# Nanobody design review: a HicB-like antitoxin

The target was the HicB-like antitoxin of toxin-antitoxin system domain-containing protein from Bacillota.

Target sequence: MKKDCYVYPAIFTYEDDGISVEFPDLPGCLTCADTTEEAIKMAKEALGLHLYGIEEENETLPVASNIRDLSLEKNQIPILIDIEF

Starting nanobody, numbered sequentially along the chain: EVQLVESGGGVVQPGGSLRLSCAASGFTSSRNIMYWYRQAAGIERELIAYIILGSRTNYVDSVKGRFTISRDNSENTMYLQMNSLRAEDTGLYYCARPNKEFRVVTQLTSAFAHWGQGTLVTVSS

Predicted starting complex, target first:
């Protein structure tokens, strides 16, 4: 496989019981953590696994949303998550 | 050891309602990622809804507005309230959660998730 870099926005939601991570373009690609650093690491792992699954099924990868178009709540921040195969 | 047990399935007419339960044991953290999936005969399991950290929920378009996930704060139980049921909602309903709360659950990564045995929902007139 050609070495490719993939970038998708993730929405980090900060709550009293932790940080949840969702990918608006990748339904079911989720993780959570106690710190932002851990959440970024887990988000990369989740993204890699999810995209691997899509490619194994020979499905088309979704087009990534523009981070500026995301609708965010006050306790949310968007972070671009990249992986390289 | 983690165990998930679904219940609440049954036979219901179109337009009816059912409330599914997913009882989990062996989980002690409030940081639960839990999913609802369904499987019609001859089709792969499809994700229909999820909940993260007790309150953040999402749904696929086909069930949005009709199905609601909730969690009981005093129990390790997740619920799926299903209203306005349709024939295409017929299937085996599974709850699932990641082997670690940081991993994705999909039909390709089922080895990374804990699954229940399912509860059957039949919508027919």
């Amino acid at each position: 496989m050609k070495k490719d870099c993939y970038v998708y926005p993730a929405i980090f939601t900060y709550e009293d019981d932790g940080i949840s991570v969702e990918f608006p373009d990748l339904p079911g690609c989720l993780t959570c953590a106690d710190t932002t650093e851990e959440a970024i690491k887990m988000a990369k792992e989740a993204l890699g696994l999810h995209l691997y699954g899509i490619e194994e099924e020979n499905e088309t990868l979704p087009v990534a949303s523009n981070i500026r178009d995301l609708s965010l709540e006050k306790n949310q921040i968007p972070i671009l998550i990249d992986i390289e195969f | 050891e983690v165990q998930l047990v679904e219940s609440g399935g049954g036979v219901v007419q179109p337009g009816g309602s059912l409330r599914l339960s997913c009882a989990a044991s062996g989980f002690t953290s409030s940081r639960n990622i839990m999913y609802w999936y369904r499987q019609a005969a001859g089709i792969e399991r499809e994700l229909i809804a999820y909940i993260i950290l007790g309150s953040r929920t999402n749904y696929v378009d086909s069930v949005k507005g009709r199905f609601t996930i909730s969690r009981d704060n005093s129990e390790n139980t997740m619920y799926l309230q299903m209203n306005s049921l349709r024939a295409e909602d017929t299937g085996l309903y599974y709850c699932a959660r990641p082997n670690k709360e940081f991993r994705v659950v999909t039909q390709l990564t089922s080895a990374f998730a804990h699954w229940g045995q399912g509860t059957l929902v039949t919508v027919s007139s």

All structures and outcomes described here were predicted by a model, and none was measured in an experiment.

## Mutant 1

I52M/L53E/R56D/V104I was predicted to bind worse than the starting design, which remained the template. In the binder's CDR2, Ile52 and Leu53 had covered the target's strands around Ser20, while Arg56 formed a salt bridge with target Glu22. Val104 in CDR3 had rested against a target helix. The mutant could not be placed reliably, but two new carboxylates near Glu22 plausibly turned attraction into repulsion.

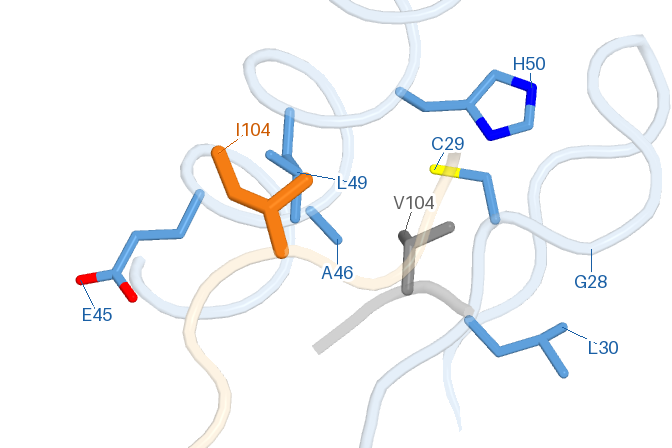
V104I laid onto the template's pose near target Ala46 and Leu49, with the old side chain gray, the new one orange and target residues blue. In every panel, a dashed line is a polar contact in that particular model; a bond that most other predictions lack is treated as absent in the text.

## Mutant 2

With I33P/Y35D/Y50G, predicted binding was reduced. All three original binder residues had touched target Leu30, and Tyr35 and Tyr50 had also hydrogen-bonded to the target's Gly28 backbone and to Glu22, respectively. No dependable complex emerged. Removing both rings probably uncovered the leucine, and proline may have distorted CDR1.

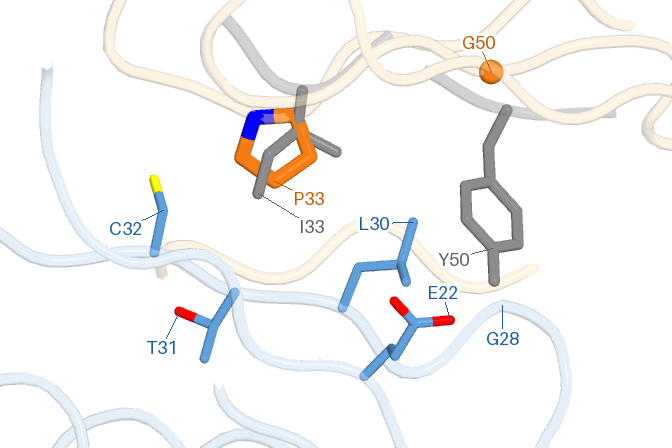
I33P and Y50G beside target Glu22, Leu30 and Thr31.

## Mutant 3

L53I/R56K/F102E/L108V was predicted to weaken binding. Three replacements were conservative, but each altered a contact: binder Leu53 with target Gly18 to Ser20, Arg56 with target Thr13 and Glu22, and Leu108 with target Gly53. Binder Phe102 had no consistent partner. The mutant's position was uncertain, so the contacts did not reveal which replacement mattered.

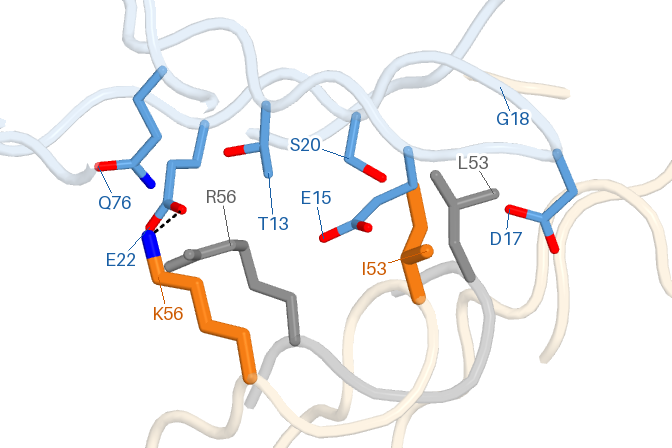
L53I and R56K near target Thr13, Gly18, Ser20 and Glu22.

## Mutant 4

Predicted binding was reduced by S30Y/Y50M/S55N/T109W.

Binder Ser30 and Thr109 had made no lasting contact, and Ser55 had only grazed target Glu15. Methionine could not reproduce the hydrogen bond from binder Tyr50 to target Glu22, making it a reasonable suspect, although there was no reliable complex to confirm this.

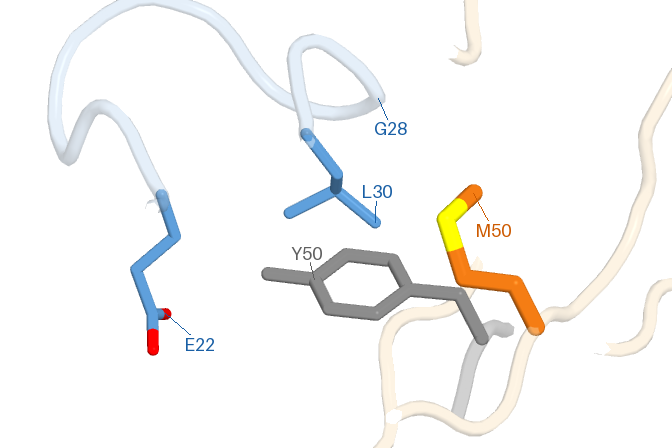
Y50M with target Glu22, Gly28 and Leu30.

## Mutant 5

The S29L/R31K/L53G mutant was predicted to bind worse. Binder Arg31 had bonded to the backbone of target Asp17 and paired with target Asp34, whereas binder Ser29 had no stable contact. Lysine kept the charge but offered fewer hydrogen-bonding options, and glycine removed the leucine that had lain against target Gly18 and Cys32. Either could have contributed; the new binding geometry was unresolved.

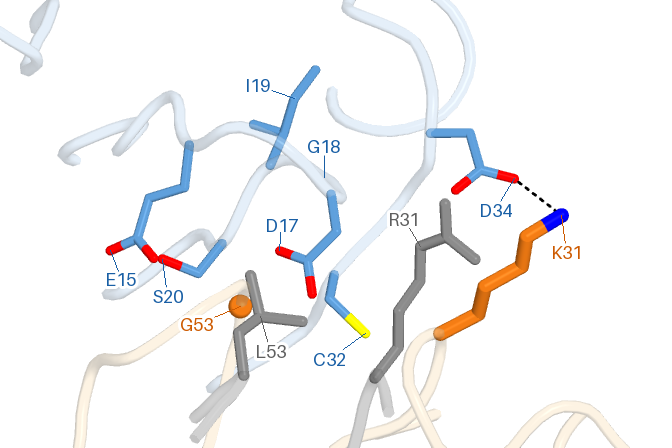
L53G and R31K near target Asp17, Gly18, Cys32 and Asp34.

## Mutant 6

L53Y/F102S/V104D reduced predicted binding. Binder Val104 had sat against target Ala46 and Leu49, a nonpolar patch where burying aspartate would probably be costly. Tyrosine may also have been too bulky for the place binder Leu53 occupied, while Phe102 had no regular contact to lose. Without a trustworthy placement, these explanations stayed tentative.

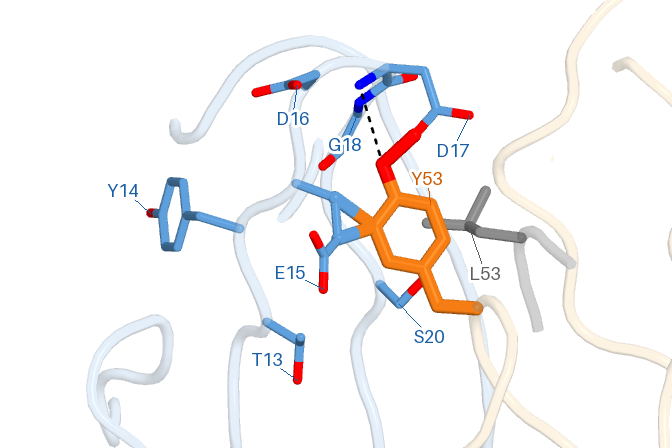
L53Y beside target Glu15, Asp17, Gly18 and Ser20.

## Mutant 7

V104A was predicted to strengthen binding greatly, and this mutant became the template. Valine had contacted target Ala46 and Leu49, whereas alanine only brushed target Leu30. Contacts shifted elsewhere too: binder Ile52 gained target Cys32, Leu53 exchanged target Ser20 for Asp17, and Leu108 lost target Gly53. Alanine's own contacts did not explain the gain. A smaller side chain may have let CDR3 and its neighbouring loops settle more comfortably.

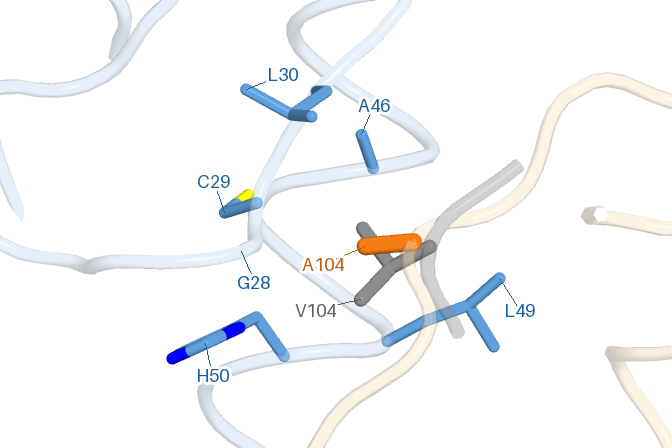
V104A among target Leu30, Ala46 and Leu49.

## Mutant 8

R31G/N32V/V105N was predicted to bind much worse than the new template. There, binder Arg31 had formed salt bridges with target Asp34 and Glu38, while binder Asn32 and Val105 lightly touched target Cys32 and Gly28, respectively. The mutant had no well-defined pose. Lost charge pairing or a more flexible CDR1 might have been responsible, but neither could be separated from the CDR3 replacement.

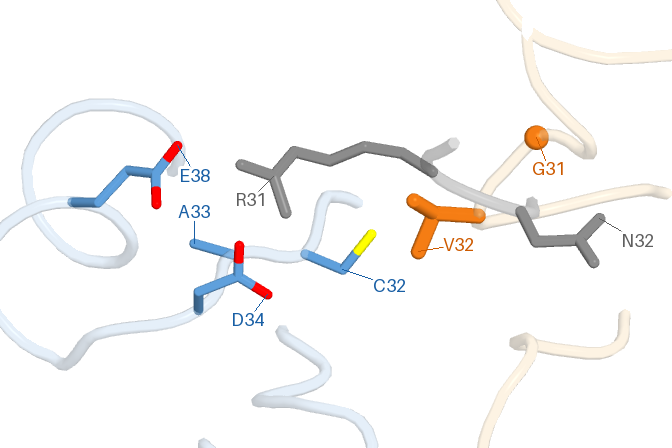
R31G and N32V laid onto the template's pose near target Cys32, Asp34 and Glu38.

## Mutant 9

With Q107G/L108F/A113L, predicted binding was improved, and all three replacements were carried forward. Binder Gln107 had leaned on target Glu57; glycine instead made a backbone-to-backbone hydrogen bond with target Gly28, perhaps because it allowed a closer approach. Binder Leu108 had lacked a steady partner, but phenylalanine spread across target His50, Gly53, Ile54, Glu57 and Glu59. Binder position 113 stayed unengaged. Positions 107 and 108 were thus the likelier contributors, though neither was tested alone.

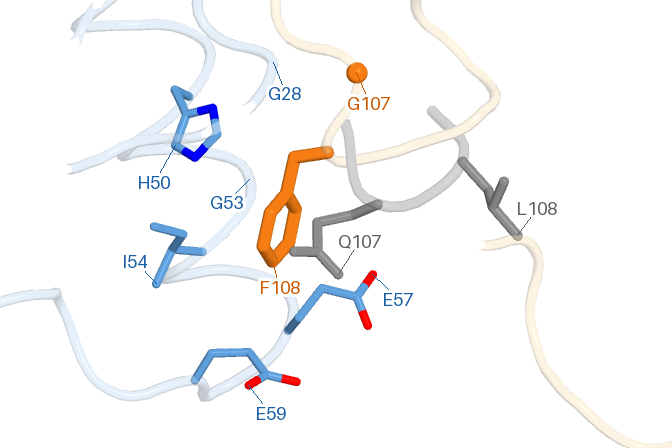
L108F and Q107G near target Gly28, His50, Ile54 and Glu57, with the old binder laid onto the new pose.

## Mutant 10

I33Y/S55P/R56S/T106A was predicted to weaken binding sharply. Serine could not keep binder Arg56's salt bridge to target Glu22, and alanine lacked the hydroxyl of binder Thr106, which had hydrogen-bonded to target His50. Tyrosine may also have crowded target Leu30 and Thr31, and proline may have strained CDR2. No convincing complex was available to distinguish these possibilities.

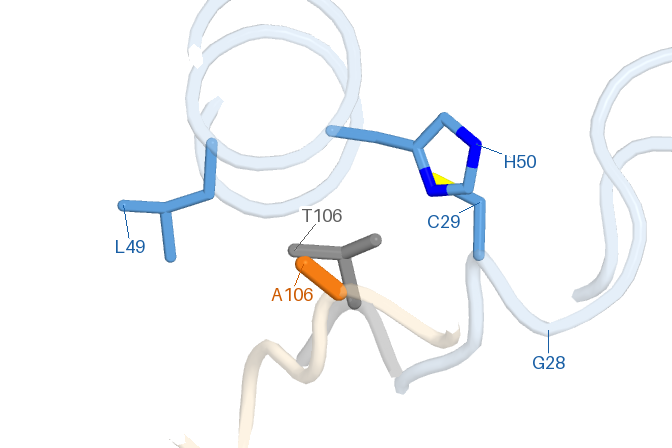
T106A beside target Leu49 and His50.

## Mutant 11

T106S left predicted binding essentially unchanged, and the template was retained. Like threonine, serine contacted target Leu49 and His50 and hydrogen-bonded to the histidine. Binder Ile33 also picked up a contact with target Cys32. The threonine methyl group therefore appeared dispensable when the hydroxyl was kept.

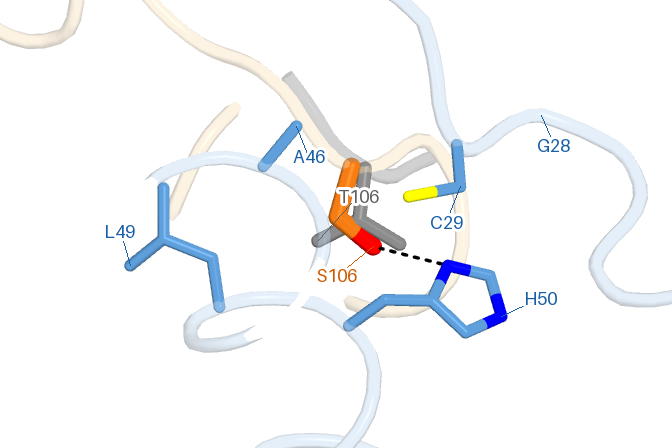
T106S beside target Ala46, Leu49 and His50.

## Mutant 12

For Y35D/Y50V/R56K/V105A, predicted binding was greatly reduced. Binder Asp35 lost the tyrosine's contacts with target Gly28 and Leu30, and Val50 still touched Leu30 but no longer bonded to target Glu22. The binder's Ile33 and Ile52 lost packing as well. By contrast, Lys56 kept the salt bridge to target Glu22 and Ala105 kept a backbone hydrogen bond with target Leu30, pointing to the missing tyrosines as the likelier cause.

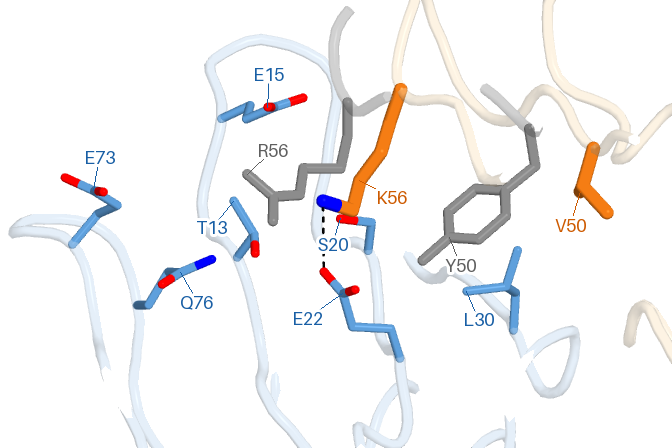
R56K and Y50V near target Ser20, Glu22 and Leu30.

## Mutant 13

The Y50R/L53I/G54A/G107V mutant was predicted to bind far worse. Binder Gly54 and Gly107 had made backbone hydrogen bonds to target Asp17 and Gly28, respectively, and added side chains may have obstructed those close approaches. The tyrosine serving target Glu22 and the leucine against target Gly18 were also gone. The new contacts could not be established.

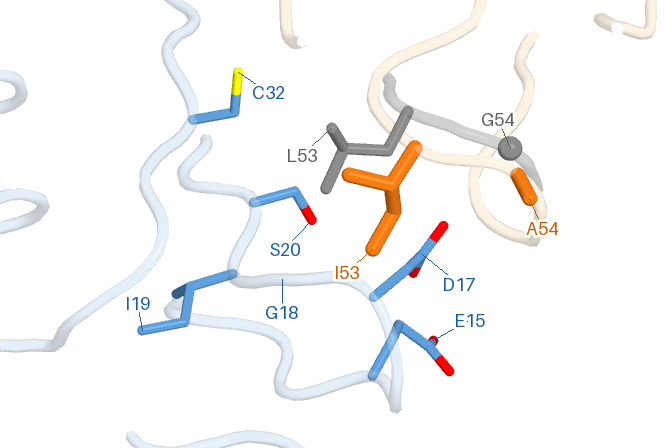
L53I and G54A near target Asp17, Gly18 and Cys32.

## Mutant 14

Y50F alone was predicted to weaken binding greatly. Phenylalanine still lay against target Leu30 but, lacking the hydroxyl, lost the hydrogen bond to target Glu22. Binder Ile52 and Arg56 also stopped packing against that glutamate. This single replacement suggested that the hydroxyl helped organize the surrounding CDR2 contacts, consistent with the losses in every other mutant that replaced Tyr50.

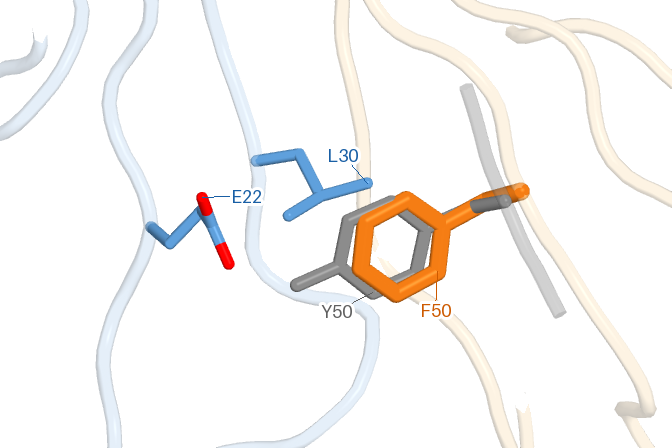
Y50F with target Glu22 and Leu30.

## Mutant 15

R31A/V105A/T106S/F108L was predicted to bind better and became the template. Binder Ala31 gave up arginine's bonds to target Asp17 and Asp34, while neighbouring Asn32 gained packing against target Cys32. Binder Ala105 and Ser106 preserved the hydrogen bonds to target Leu30 and His50. Leu108 covered target His50, Gly53 and Ile54 without reaching Glu57 or Glu59. The contacts did not readily explain the improvement, although smaller side chains may have eased the fit.

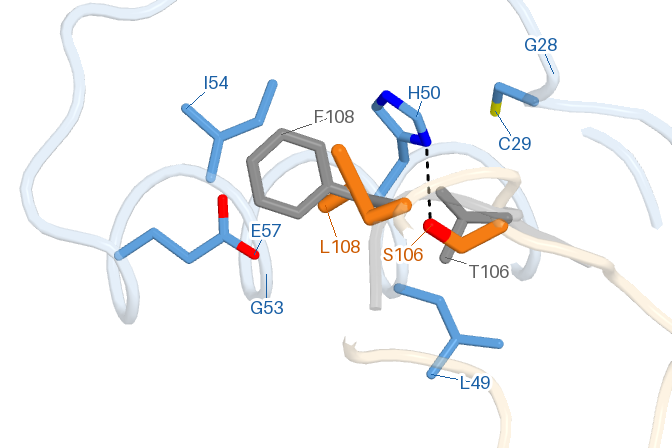
F108L and T106S along target Leu49, His50, Gly53 and Ile54.

## Mutant 16

With L53G/R103K/L108Y, predicted binding was strongly reduced. Binder Tyr108 reached further than leucine and hydrogen-bonded to target Glu59. However, binder Gly53 lost the leucine's packing against target Asp17, Gly18 and Cys32, and adjacent Gly54 lost its bond to Asp17. Binder Lys103 merely grazed target Met42, where arginine had packed and also formed a salt bridge with target Glu45. These losses plausibly outweighed anything the tyrosine added.

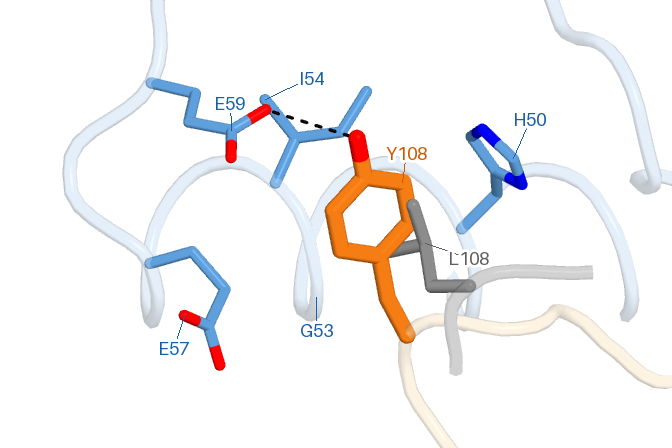
L108Y near target His50, Ile54, Glu57 and Glu59.

## The best design

Mutant 15 was the best overall, with a confidently modelled interface and much better predicted binding than the start. It carried R31A/V104A/V105A/T106S/Q107G/A113L, position 108 having returned to leucine.

Final sequence: EVQLVESGGGVVQPGGSLRLSCAASGFTSSANIMYWYRQAAGIERELIAYIILGSRTNYVDSVKGRFTISRDNSENTMYLQMNSLRAEDTGLYYCARPNKEFRAASGLTSAFLHWGQGTLVTVSS

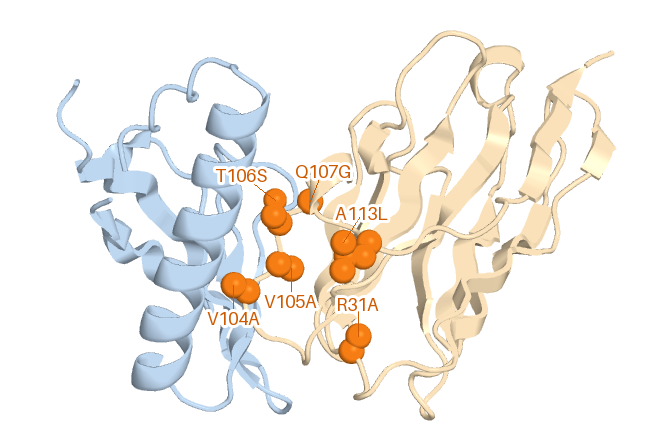
The whole final complex, with the target pale blue, the binder pale orange and side chains that differ from the start as orange spheres.

## What the predictions favored

Against the target's strands, the predictions favored nonpolar cover for Leu30 and polar partners for Glu22. Binder Tyr50 supplied both, and its hydroxyl was the clearest requirement. Ile33, Tyr35 and Ile52 completed the cover, Arg56 provided positive charge, and Leu53 and Gly54 fitted against target Asp17. Support for these other binder residues came only from contacts and combined replacements.

Between the target's helix and its Gly28 to Leu30 segment, the predictions favored small CDR3 residues. Binder Ala104 was the only gain isolated by a single replacement. Ala105 and Gly107 made backbone hydrogen bonds, and either serine or threonine at 106 served target His50. Flanking them, binder Arg103 paired with target Glu45, and leucine or phenylalanine at 108 covered the helix.

The predictions argued against removing either interface tyrosine, enlarging residue 104 and, less directly, placing acidic residues in CDR2, stripping Leu53 or adding side chains to the binder's bonding glycines. They seemed to favor a close fit with these hydrogen bonds intact over simply adding contacts.